# A nanobody against a BppU N-terminal domain-containing protein

Target, from Erysipelotrichaceae: MNDIELIRGDTLILDLSITDMDGEAYELQPDDECLFTVKKNVYKKDPVIQKRITGSSFQIEPKDTESLSFGSYVYDVQLTLVSGEVHTIIPPSAFKVLEEVTW

Starting nanobody: EVQLVESGGGLVQAGGFLRLSCELRGSSFGTAIIAWFRQAPGKEREFVAGMGANTYYAEFVKGRFTISRDNAKSTVYLQMSSLKPEDTAIYFCARTDIFVSNNYGTNFDYWGRGTQVTVSS

The nanobody's CDR3 pairs backbone to backbone with the target stretch from I13 to S17. CDR2 sits by target D15, and CDR1 reaches the loop around target A25. Numbering is sequential along each chain, not by an antibody scheme.

All structures and binding changes here are computed, with nothing measured in the lab. Each variant is made from the best design so far, the reference, and compared with it.

## CDR2 and the core of CDR3

Q: Does N54L in CDR2 make the binder stick better?

A: No, predicted binding is worse, so the starting design remains the reference. N54 hydrogen-bonds to target D15 and S57, which a leucine side chain cannot do. The variant has no reliably modelled pose, so its contacts are unknown.

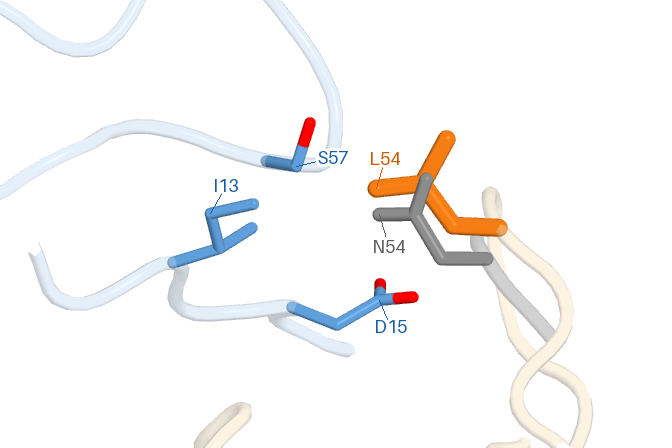
N54L near target I13, D15 and S57, with the old side chain gray, the new one orange and target residues blue. In every panel, a dashed line is a polar contact in that particular model; the text counts only contacts that most of the models share.

Q: What is the expected outcome of D97Q in CDR3?

A: Probably improved binding, and this variant becomes the reference. Both residues pair with the backbone of target S17. Binder S28 trades a hydrogen bond with target G23 for one with E24. These contacts hardly explain the gain, though shedding a negative charge may help against an acidic target.

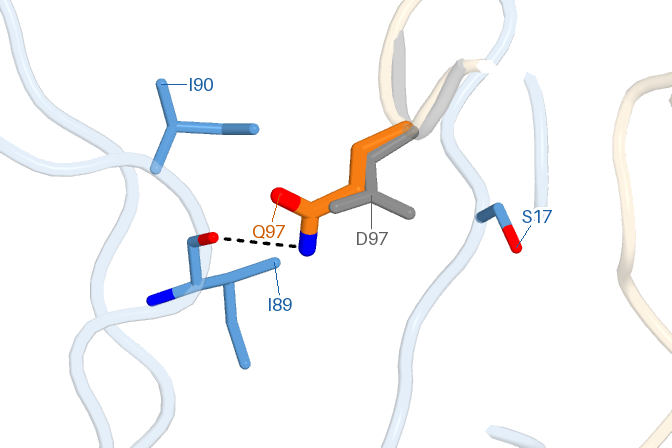
D97Q beside target S17, I89 and I90.

Q: Weaker or stronger: the binder with I98L in CDR3?

A: Stronger, by prediction, and L98 is carried forward. Isoleucine lies against target N2, L14 and I90; leucine here keeps L14 and I90. With no contact added, the benefit may come from how its shape fits this hydrophobic patch.

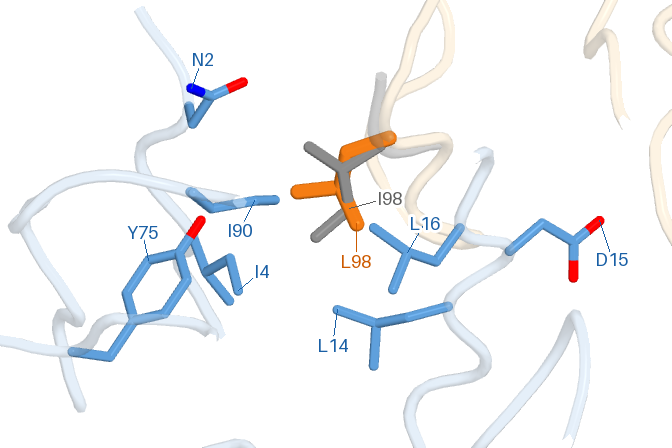
I98L among target N2, I4, L14, L16 and I90.

Q: What does Q97N do to affinity?

A: Nothing meaningful; predicted affinity holds steady, and Q97 stays. In the reference, glutamine also hydrogen-bonds to the backbone of target I89. The shorter asparagine keeps only the S17 pairing, suggesting that the I89 bond is dispensable.

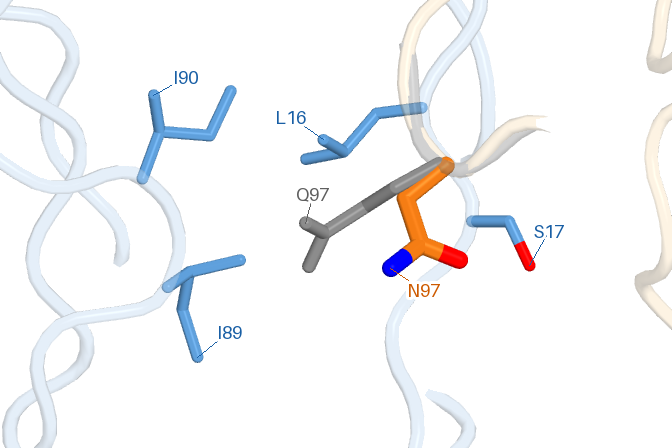
Q97N beside target L16, S17, I89 and I90.

Q: If we make N54H in CDR2 and R95S in CDR3, do we lose affinity?

A: No, we are predicted to gain it, and both replacements enter the reference. H54 keeps hydrogen bonds to target D15 but gives up the S57 bond and close packing on D15. R95 only grazes target G23, and S95 makes no lasting contact. Binder T31 gains packing against target S17, and binder A53 against D15. Neither replacement can be credited alone.

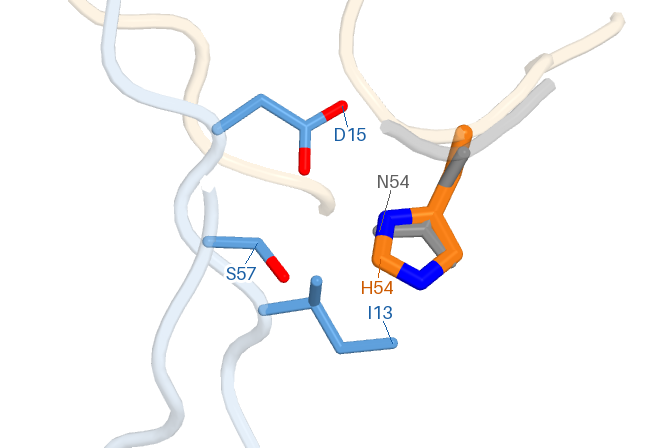
N54H near target I13, D15 and S57.

## CDR1, the hydrophobic patch and target D15

Q: Do S27T and S28Y in CDR1 improve binding?

A: No, modelled binding worsens, and both serines stay. Position 27 skims target G23 either way. S28 rests on target E24 and hydrogen-bonds to the A25 backbone, whereas Y28 merely brushes T19 and G23. Binder T31 also loses packing and a hydrogen bond with target S17. The ring may be too bulky, but the two replacements are not separated.

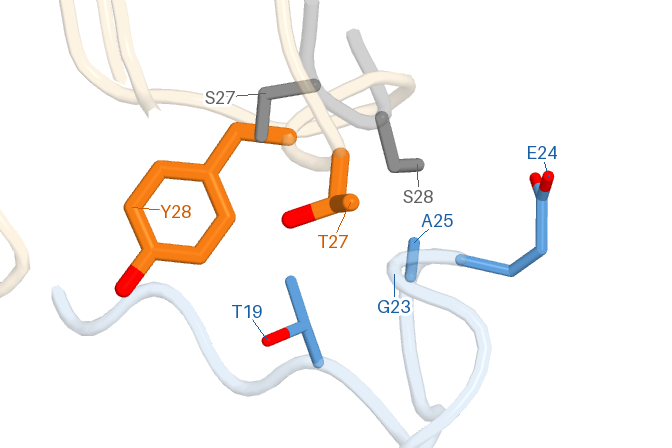
S27T and S28Y by target T19, G23, E24 and A25.

Q: What should we expect from L98F?

A: Probably much diminished binding, so leucine remains. In the current reference it nestles among target N2, I4, L14, L16 and I90. Phenylalanine loses L16 and reaches F58 and Y75, while CDR2 contacts shift. Reaching farther does not ensure a better fit: the patch seems to suit leucine's size.

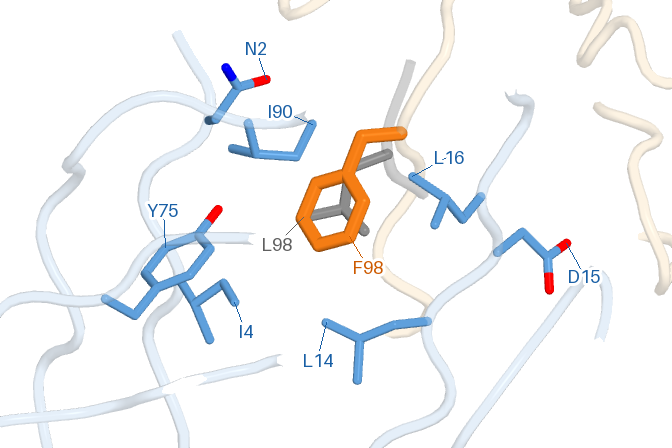
L98F among target I4, L14, L16, Y75 and I90.

Q: Weaker or stronger with Y56A in CDR2?

A: Far weaker, as computed, and Y56 is retained. Tyrosine both leans on target D15 and hydrogen-bonds to it; alanine has no stable contact. Binder A53 also loses its packing on D15, and binder N107 its bond to target M1. The ring and hydroxyl together probably help seat CDR2.

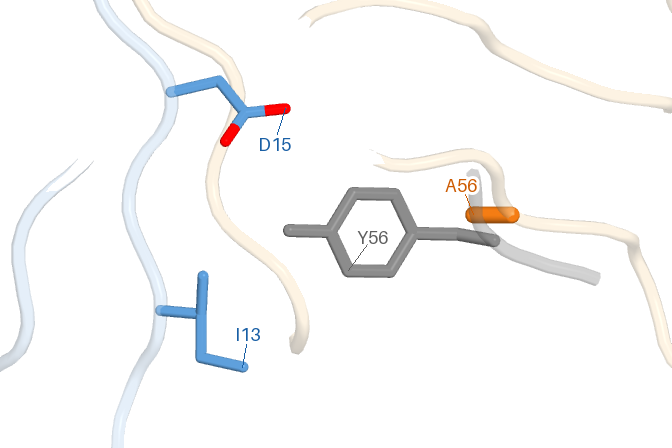
Y56A beside target I13 and D15.

## Along CDR3 and across to CDR1

Q: What does T96S in CDR3 do to affinity?

A: It lowers predicted affinity, so T96 stays. Threonine lightly touches target N2 and S17, serine only S17. Binder Q97 loses a hydrogen bond to the S17 backbone, and the bond to target M1 passes from binder N107 to D109. Threonine's methyl may help hold the loop's shape.

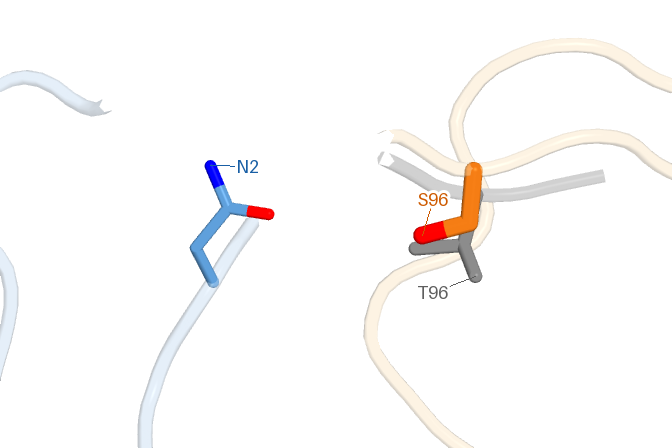
T96S near target N2.

Q: If we make G105Y in CDR3, do we lose affinity?

A: Yes, predicted affinity falls, and the reference is unchanged. Glycine just grazes target D3, and tyrosine finds no steady partner. So small a contact change explains little; the loop may need glycine's backbone freedom.

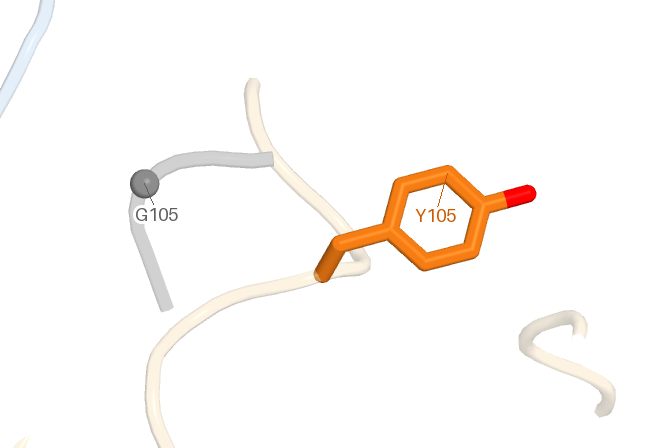
G105Y, with the old binder laid onto the new pose and no target residue close enough to draw.

Q: Do Q97D and N107Y in CDR3 make the binder hold more tightly?

A: No, predicted binding is worse, and neither is kept. D97 preserves the backbone pairing with target S17 but loses glutamine's packing there and its additional bonds to the S17 and I89 backbones. Y107 still lies against target M1, without asparagine's hydrogen bond, and binder L98 loses target I90. This fits the earlier preference for glutamine over aspartate, though either replacement could contribute.

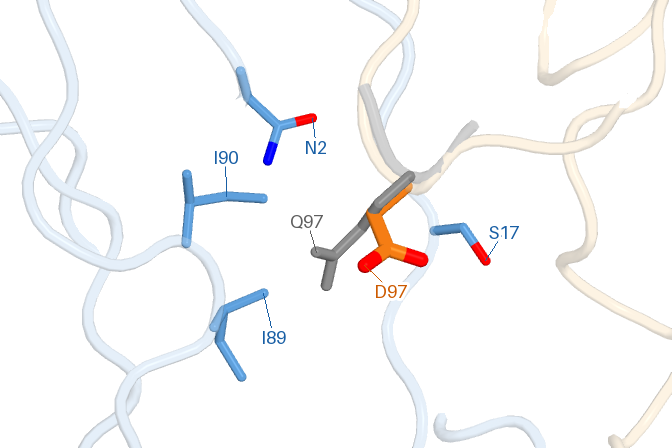
Q97D near target N2, S17, I89 and I90.

Q: What is the expected outcome of T31Y in CDR1?

A: Probably diminished binding, so T31 remains. Threonine hydrogen-bonds to target S17 through both backbone and side chain, and fits against S17 and A25. Tyrosine keeps only the backbone bond, suggesting that its hydroxyl sits too far out to substitute.

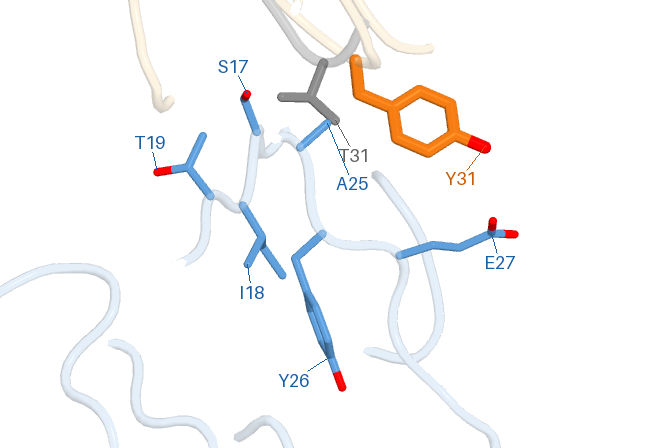
T31Y by target S17, I18, T19 and A25.

## CDR3 against the target's strands and N-terminus

Q: Weaker or stronger with S101A in CDR3?

A: Much weaker in the prediction, and serine stays. Alanine preserves the backbone pairing and packing with target I13, but loses the side-chain hydrogen bond to that residue's backbone. The hydroxyl probably helps secure the pairing.

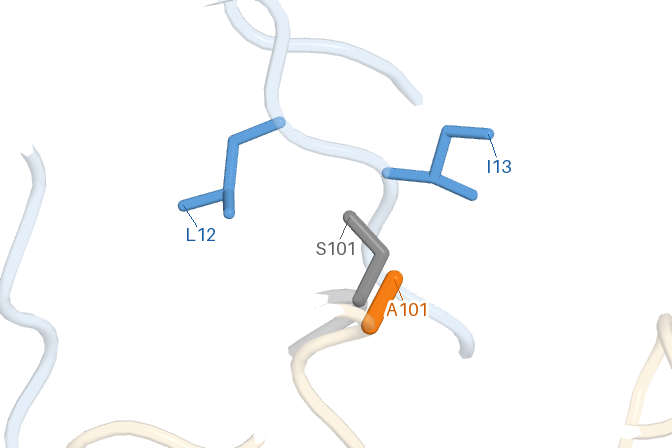
S101A beside target L12 and I13.

Q: What do N102M and G105Q in CDR3 do to affinity?

A: They lower predicted affinity sharply, and both are dropped. M102 still contacts target L12 but loses asparagine's hydrogen bond to the E5 backbone. Q105 gains a bond to the backbone of target D3, while binder L98 loses target N2. The new bond does not rescue the pair, and the blame cannot be divided.

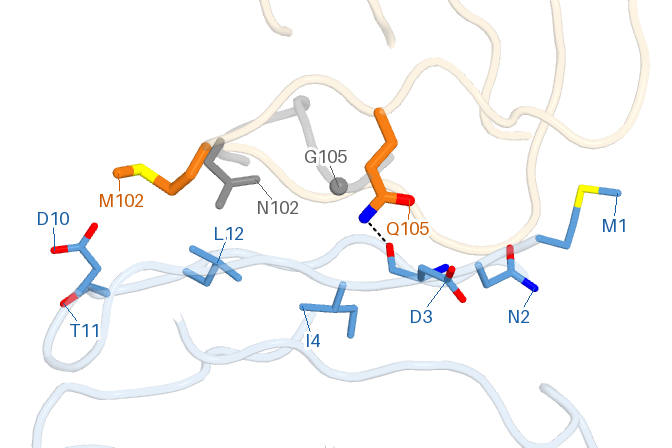
N102M and G105Q near target N2, D3, I4 and L12.

Q: If we make G105F, do we lose affinity?

A: Yes, computed affinity falls, so glycine stays. Like tyrosine, phenylalanine gives up the light touch on target D3 without settling against anything else, and binder L98 loses target N2. Again, loop shape is a plausible cause.

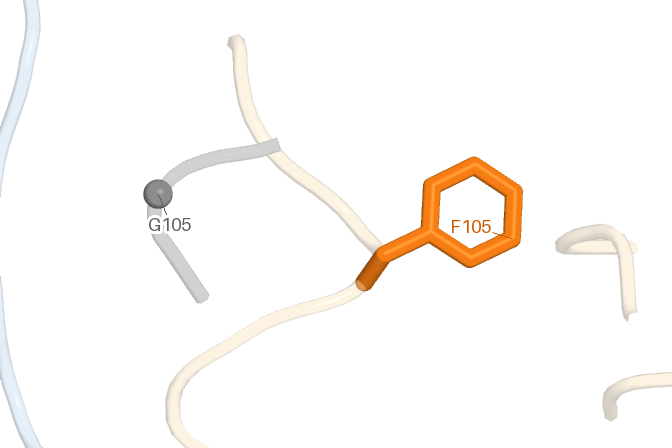
G105F, with the old binder laid onto the new pose and no target residue near enough to show.

Q: Does S101T make the binder stick better?

A: No, predicted binding is far worse, and S101 is retained. Threonine keeps serine's hydrogen bonds and packing with target I13, so the contacts do not explain the loss. Taken with S101A, this suggests that the position needs a hydroxyl but tolerates no extra branch.

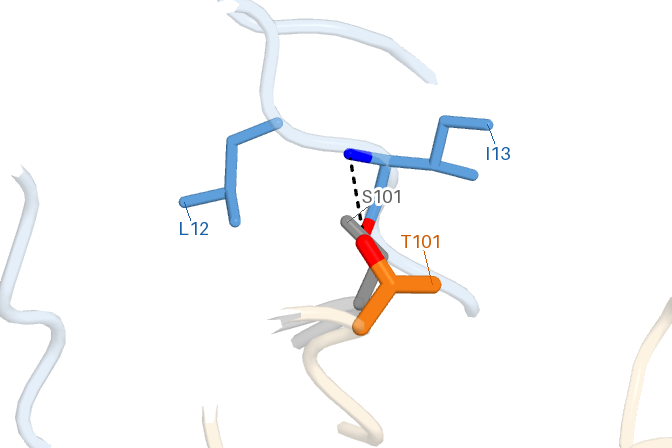
S101T beside target L12 and I13.

Q: What is the expected outcome of Q97M with G105A?

A: Probably much diminished binding, leaving the reference as it is. M97 keeps the backbone pairing with target S17 and rests against I89, but loses glutamine's side-chain hydrogen bonds. A105 has no lasting contact. Binder S28, T31 and L98 lose contacts with target A25, S17 and N2, respectively. Either replacement could be responsible.

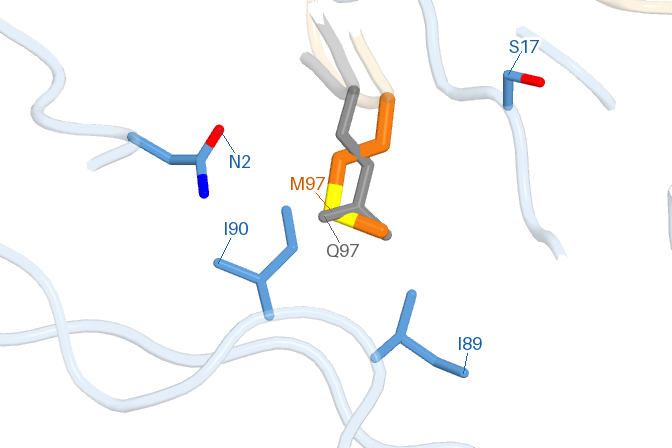
Q97M near target N2, S17, I89 and I90.

## What this target wants

The best design carries N54H, R95S, D97Q and I98L. It is predicted to bind far better than the start, with moderate confidence in the modelled interface.

Final nanobody: EVQLVESGGGLVQAGGFLRLSCELRGSSFGTAIIAWFRQAPGKEREFVAGMGAHTYYAEFVKGRFTISRDNAKSTVYLQMSSLKPEDTAIYFCASTQLFVSNNYGTNFDYWGRGTQVTVSS

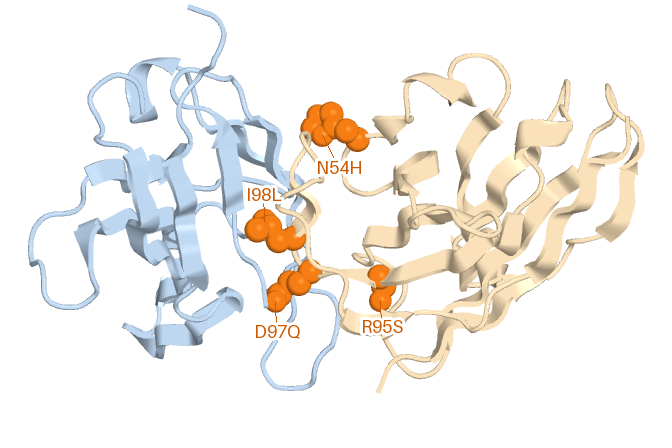
The final complex, with the target pale blue, the binder pale orange and side chains that differ from the start as orange spheres.

The predictions favor a CDR3 whose positions 97, 99 and 101 pair with the backbone of target S17, D15 and I13. They prefer a neutral amide at 97, leucine at 98 for the patch around target L14 and I90, and specifically serine at 101. Threonine at 96 and glycine at 105 may support the loop's shape.

Around target D15, they favor binder Y56 and a hydrogen-bonding residue at 54, where histidine is supported only together with S95. In CDR1, compact T31 suits target S17. The case for binder S28, N102 and N107 is less certain, since each is replaced only as part of a pair.

The predictions argue against aromatic rings at binder positions 31, 98 and 105, aspartate at 97, leucine at 54, alanine at 56, and even small changes at 101.